Student: The target is the putative redox-active protein (C_GCAxxG_C_C), with this sequence: MGNDVKQAQDYFRNGLYCSQAVLMTFCERYGLDKDTAFKISCGLNSGARCADICGAASGAILVIGLKHGGSKEICNAKTEEFLRSFKDKTSGILCRDILGCDISTEEGRDKAKREGLFGTVCVSAVAGAAKALDELGY

The starting nanobody, numbered sequentially like the target, is: EVQLVESGGGLVQAGESLRLSCAASGSGTSPKSMGWYRQPPGKQREGVAAIFPEDFRKYAESVKGRFAISKANAKNTVYLQMNSLRPEDTAVYYCKVGVDFREYWGQGTQVTVSS

This is the structural model for those sequences.
């Protein structure tokens, strides 16, 4: 049951963005190949490049859309359910809130690198997203 | 410390093949991502091919169908098979390996493709 969490973390630790890591871990279960998943999730890193919604959460929302996107009502409900679980695990939803700095700026990126936040906080957010998806049946 | 040993570069004629290899050795940790970049004369370094966890492979559009990346996990070695070489493939080729947010680069090996 922790295999998906470990897989998402391995992707993120080893060259892929947090959004790519989460989506690519789950995408083939729902008919999306990894090459396409890699591409469509690329720009969602760093809170969609503006330190907004966490890229790991965005990747998970795409997974939810693959499974439930045929129904607006169901997809909305499942997305909200996921976000409650994610927030509980990470204590936030926005990249800048989770990290405590704005990595869309050079100063914020330098702070995150200097303090090792990608290898600690962001790894935990990737794990939290994958774990929330697992617990919710994805 | 991770040490990278690159080999396989050289001078070849257009249409021929080369195989580059890059062996990673050193402190205890096996690379989780491995790949190749190149720097053509007078141009910026560009990605050529990479392998990520779960054997996810990615290629530059310009080399798809001609180049193939592979690895031997037991040897911590990544290979680049370069077929149907063109003069435009002339570049210094660099091995890159990634371990847990850290990147290590080789010194580069020259590939020259003459017409």
């Amino acid at each position: 049951m922790g295999n998906d969490v470990k897989q998402a973390q391995d992707y993120f630790r080893n060259g892929l963005y947090c959004s790519q890591a989460v989506l690519m871990t789950f995408c083939e279960r729902y008919g999306l190949d990894k090459d396409t998943a890699f591409k469509i999730s690329c720009g969602l890193n760093s809170g969609a490049r503006c330190a907004d919604i966490c890229g790991a959460a965005s990747g998970a929302i795409l997974v939810i859309g693959l499974k439930h996107g045929g129904s607006k009502e169901i997809c909305n409900a499942k997305t909200e359910e996921f976000l409650r679980s994610f927030k509980d695990k990470t204590s936030g939803i926005l990249c800048r809130d989770i990290l405590g700095c704005d990595i869309s700026t050079e100063e914020g990126r330098d702070k995150a690198k200097r303090e090792g936040l990608f290898g600690t906080v962001c790894v935990s957010a990737v794990a939290g997203a994958a774990k929330a998806l697992d617990e919710l049946g994805y | 410390e991770v040490q990278l040993v690159e080999s396989g570069g050289g001078l070849v004629q257009a249409g021929e093949s080369l195989r580059l290899s890059c062996a990673a050795s050193g402190s205890g940790t096996s690379p989780k991502s491995m790949g190749w970049y190149r720097q053509p004369p007078g141009k910026q370094r560009e990605g050529v091919a990479a392998i990520f966890p779960e054997d996810f492979r990615k290629y530059a559009e310009s080399v798809k169908g001609r180049f193939a990346i592979s690895k031997a996990n037991a040897k911590n070695t990544v290979y680049l098979q370069m077929n149907s070489l063109r003069p435009e493939d002339t570049a210094v080729y660099y091995c890159k390996v990634g371990v847990d947010f850290r990147e290590y680069w080789g010194q580069g090996t020259q590939v020259t493709v003459s017409s």

Tutor: Every structure here, and every verdict on binding, comes from prediction rather than measurement.

Student: The first step is F101S, in the binder's CDR3. What happens?

Tutor: It is predicted to be very harmful. F101 rests against the target's F12, R13, G119 and V123, and its backbone hydrogen-bonds to that of R13. With serine, the model cannot place the binder reliably. A small polar side chain probably leaves this largely nonpolar patch uncovered.

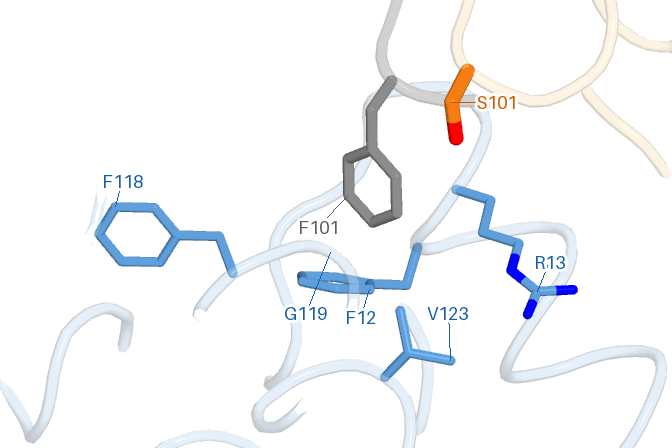
F101S, with the old side chain in gray, the new one in orange, and target residues F12, R13, F118, G119 and V123 in blue. The close-ups each come from a single predicted structure, whose polar contacts are dashed; the text counts only contacts that most of the models share.

Student: And F101R, at the same position?

Tutor: That design is less likely to bind, by the model. Arginine still meets the target's F12 and R13, but not G119 or V123. The binder's neighboring D100 also loses its packing against target R13 and its backbone hydrogen bond to N14. Length alone seems a poor substitute for a hydrophobic ring, so F101 stays.

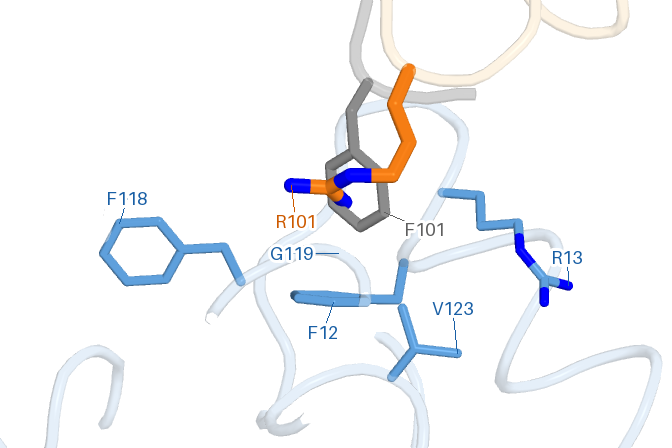
F101R beside target residues F12, R13, F118, G119 and V123.

Student: What does F52T do in CDR2?

Tutor: The model makes binding far less likely. F52 lies over the target's loop residues G15 and L16, and with threonine no dependable arrangement emerges. Glycine leaves the backbone accessible to a flat ring, and threonine is probably too short to cover it.

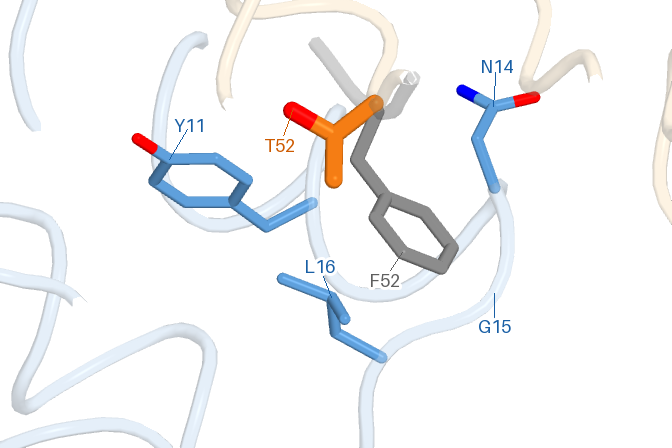
F52T laid onto the parent's pose, with target residues Y11, N14, G15 and L16.

Student: How about R57H, also in CDR2?

Tutor: It is predicted to be harmless, with no real gain. R57 only grazes the target's D35, and histidine makes no lasting contact, so there appears to be little to lose. The parent sequence keeps R57.

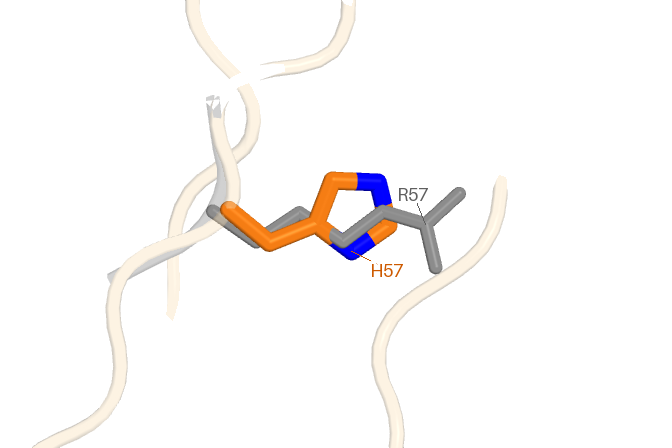
R57H, with no target residue near enough to be drawn.

Student: And its neighbor, with K58R?

Tutor: This change is predicted to be helpful. Lysine leans on the target's F38, while arginine keeps that contact and adds a salt bridge to D35. Its broad, charged tip plausibly reaches the acid while the side chain stays against the ring. R58 enters the parent sequence.

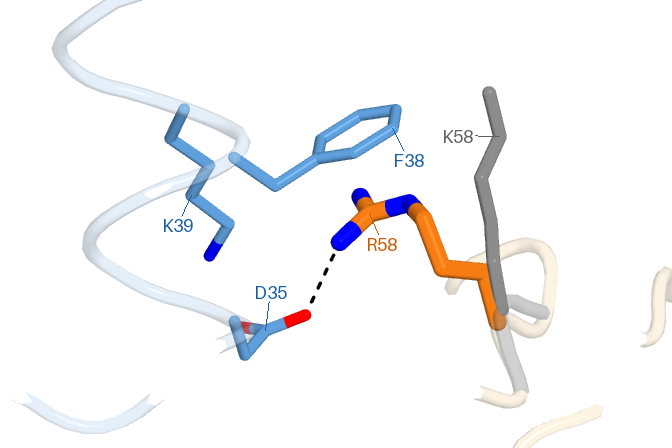
K58R with target residues D35, F38 and K39.

Student: What comes of P31N in CDR1?

Tutor: The variant is much less likely to bind, by the model. P31 has no consistent target contact in this parent, yet asparagine leaves the binder's placement uncertain. The contacts don't explain this, though proline's rigidity may help shape the loop.

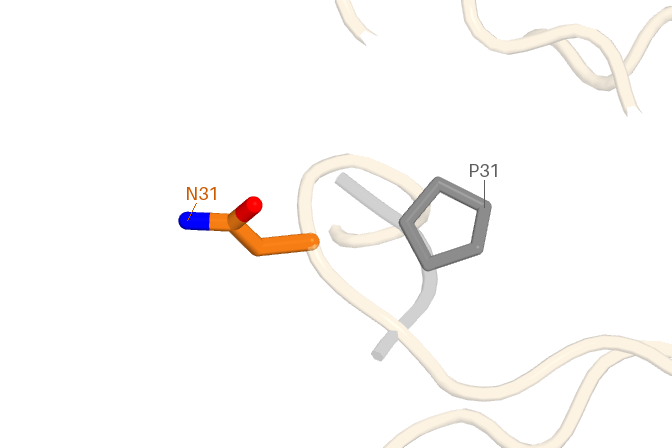
P31N laid onto the parent's pose, with no target residue close enough to be drawn.

Student: What about K32L, one position along?

Tutor: It is predicted to be harmful. Lysine and leucine both sit against the target's N14, so that contact gives no reason. Perhaps this polar surface suits a charged side chain better than a greasy one.

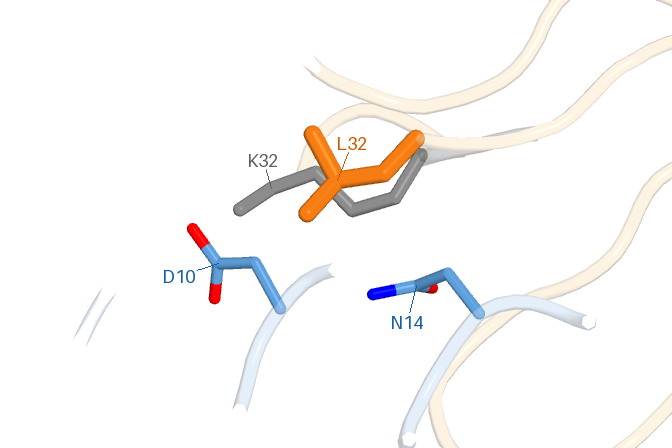
K32L near target residues D10 and N14.

Student: How does K32R compare with the parent sequence?

Tutor: It is about as likely to bind, by the model. Arginine retains the contact with the target's N14 and forms a salt bridge to D10, without a clear benefit. Taken with leucine, this suggests that either positive residue serves here. K32 stays.

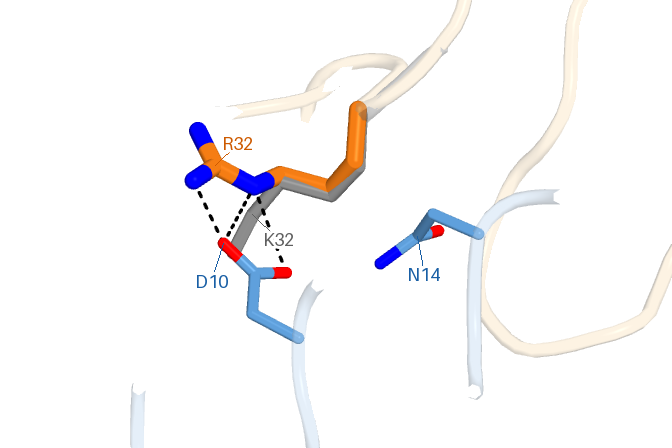
K32R near target residues D10 and N14.

Student: Back in CDR2, what does R58E do?

Tutor: This step is predicted to be severely harmful. R58 pairs with the target's D35 and touches F38, whereas glutamate yields no trustworthy complex. Repulsion from D35 is a likely cause, consistent with both lysine and arginine faring better.

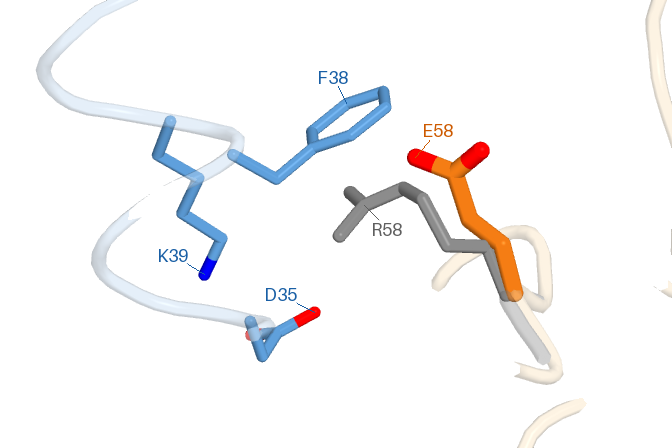
R58E laid onto the parent's pose, with target residues D35, F38 and K39.

Student: And D100L in CDR3?

Tutor: Binding becomes far less likely, by the model. D100 nestles against the target's R13, forms a salt bridge with it, and makes a backbone hydrogen bond to N14. Leucine merely brushes R13, and the binder's F52 loses touch with target G15. Leucine has a similar branched shape but no charge, so the ion pair probably helps anchor this loop.

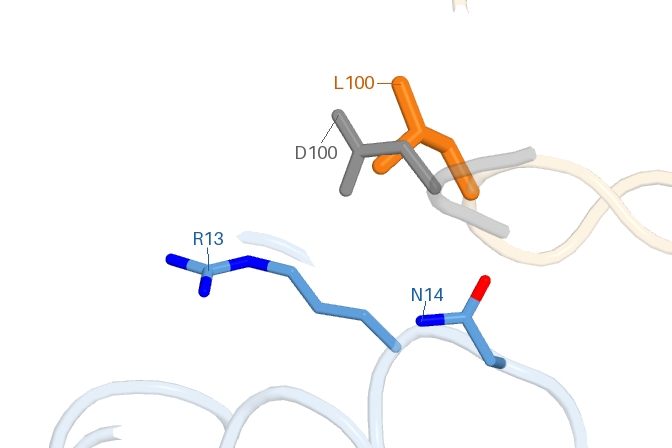
D100L with target residues R13 and N14.

Student: How does P53T fare in CDR2?

Tutor: It is predicted to be harmful. Proline fits against the target's D10, Y11 and N14, and threonine keeps only the latter two. The binder's S33 loses its hydrogen bond to the backbone of target N14, and its E54 leaves Q7 and Y11. Binder F52 gains a contact with target F38, but R58 ends up near the target's similarly charged K39. Proline may therefore hold CDR2 in register.

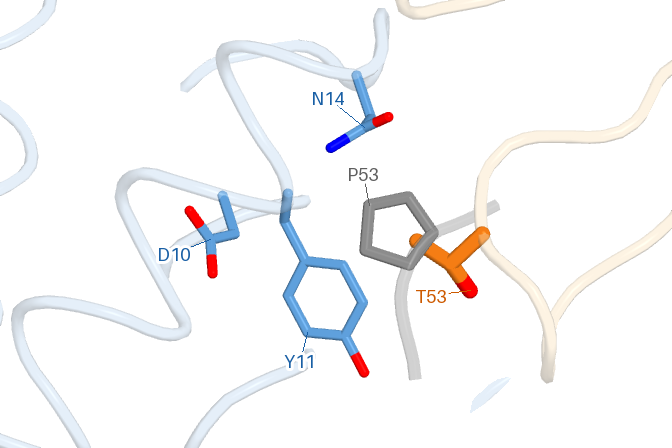
P53T with target residues D10, Y11 and N14.

Student: What about E54Y, next door?

Tutor: By the model, this design is more likely to bind. Glutamate touches the target's Q7 and Y11. Tyrosine keeps both, and also lies against D10 and hydrogen-bonds to it. A ring probably covers this helix better, while removing a negative charge near D10.

Elsewhere, binder P31 now touches target D10 and makes a backbone hydrogen bond to N14. Binder D100 gains a backbone-to-backbone bond with target R13, although K32 comes away from the target's N14. Y54 joins R58 in the parent sequence.

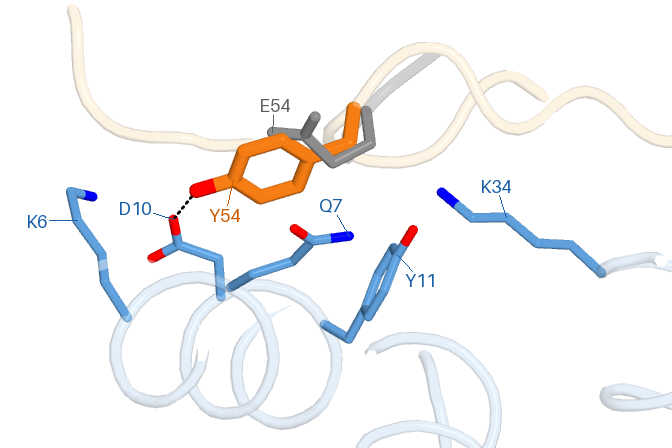
E54Y among target residues K6, Q7, D10, Y11 and K34.

Student: What does P31N do in this new parent?

Tutor: Again it is predicted to be very harmful. Where proline meets the target's D10 and bonds to N14, asparagine scarcely reaches either. In the binder's CDR3, D100 and F101 lose backbone hydrogen bonds to target N14 and R13 respectively, though binder S33 gains packing against N14. The same result in two backgrounds supports a role for proline in loop shape.

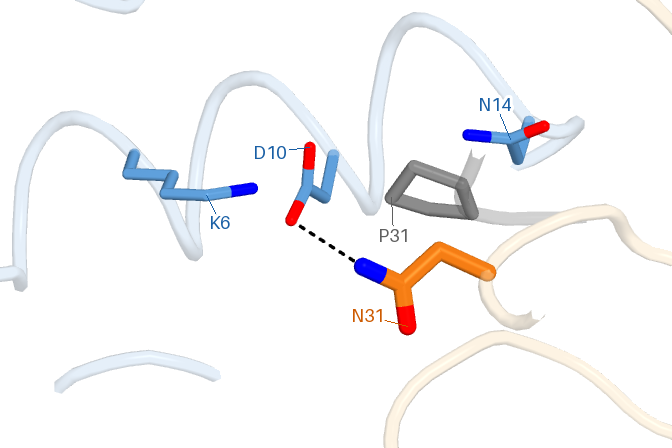
P31N with target residues K6, D10 and N14.

Student: And G98I, in CDR3?

Tutor: That change is predicted to be helpful. Glycine hardly reaches the target's N14, whereas isoleucine settles against both N14 and G15. It seems to fill space left empty over the target's loop, and its branching may also stiffen CDR3. I98 is carried forward.

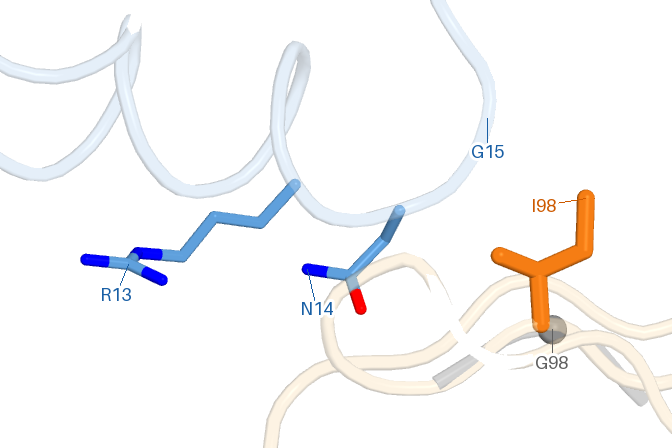
G98I with target residues R13, N14 and G15.

Student: What happens with Y54W in CDR2?

Tutor: It is predicted to be harmless, but no better. Tryptophan preserves tyrosine's contacts with the target's Q7, D10 and Y11, including the hydrogen bond to D10, and extends to N3 and K6. The shared contacts appear to be the ones that matter, and Y54 stays.

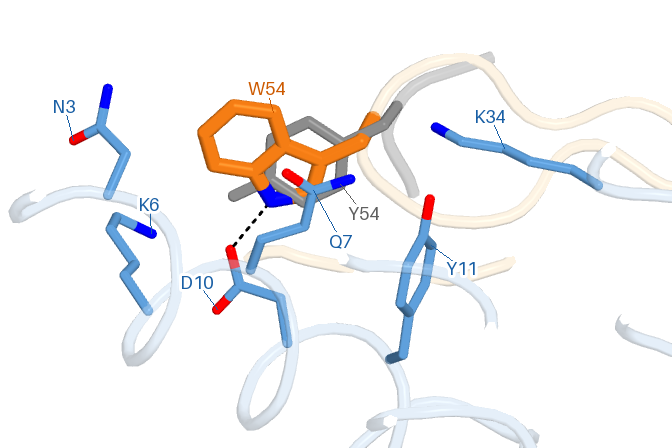
Y54W among target residues N3, K6, Q7, D10, Y11 and K34.

Student: How about F56I in the same loop?

Tutor: The model makes this variant less likely to bind. F56 spans the target's M24, K34, D35 and F38. Isoleucine keeps M24 and K34 and picks up Y11, but gives up D35 and F38. Binder P53 also loses target Y11, and binder K64 comes near the target's positive K39. Hydrophobicity alone seems insufficient without the ring's breadth.

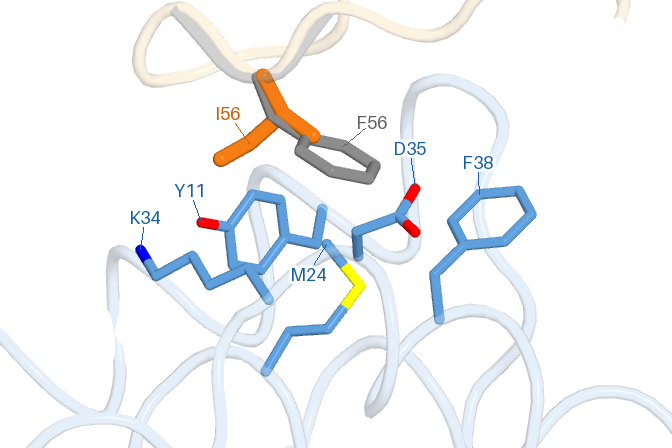
F56I with target residues Y11, M24, K34, D35 and F38.

Student: And Y54R?

Tutor: It is predicted to be harmful. Arginine touches the target's Q7 and forms a salt bridge with D10, but lacks tyrosine's packing against D10 and Y11. Binder K32 also pairs with D10, and both it and S33 gain contact with target N14. Meanwhile the binder's P31 and I98 lose target D10 and G15 respectively, and D100 loses its backbone bond to target R13. With glutamate and arginine both behind tyrosine and tryptophan, this site seems to prefer a ring to either charge.

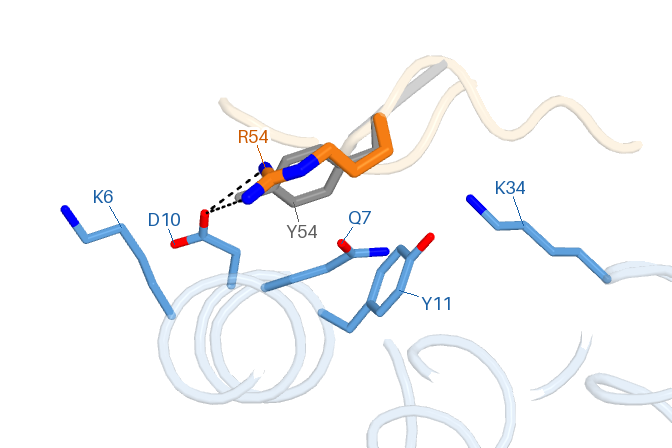
Y54R among target residues K6, Q7, D10, Y11 and K34.

Student: Which design comes out best?

Tutor: The one carrying K58R, E54Y and G98I, which by the model is far more likely to bind than the start and has a confidently predicted interface. Its sequence is: EVQLVESGGGLVQAGESLRLSCAASGSGTSPKSMGWYRQPPGKQREGVAAIFPYDFRRYAESVKGRFAISKANAKNTVYLQMNSLRPEDTAVYYCKVIVDFREYWGQGTQVTVSS

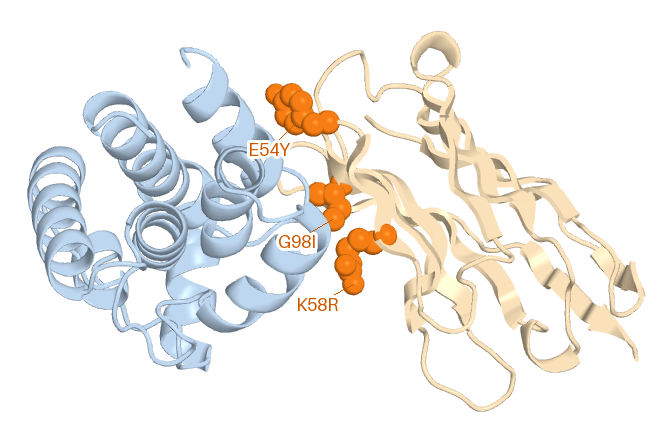
The whole final complex, with the target in pale blue, the binder in pale orange, and the side chains changed by E54Y, K58R and G98I as orange spheres.

Student: So what does this target want from a binder?

Tutor: The predictions favor aromatic side chains at four binder positions: F101 on the target's F12, R13, F118, G119 and V123; F52 over G15 and L16; F56 across M24, K34, D35 and F38; and tyrosine or tryptophan at 54, covering Q7, D10 and Y11 with a hydrogen bond to D10.

They also favor two charge pairs, binder D100 with target R13 and binder R58 with target D35. Around the target's N14, they favor a binder with prolines at 31 and 53, isoleucine's bulk at 98 and a positive residue at 32.

They weigh against swapping those rings for smaller or charged side chains, replacing the prolines, putting an acid at 58, or putting leucine at 32 or 100. An added salt bridge or a wider contact does not always improve predicted binding, so it is best judged alongside the packing that is kept or lost.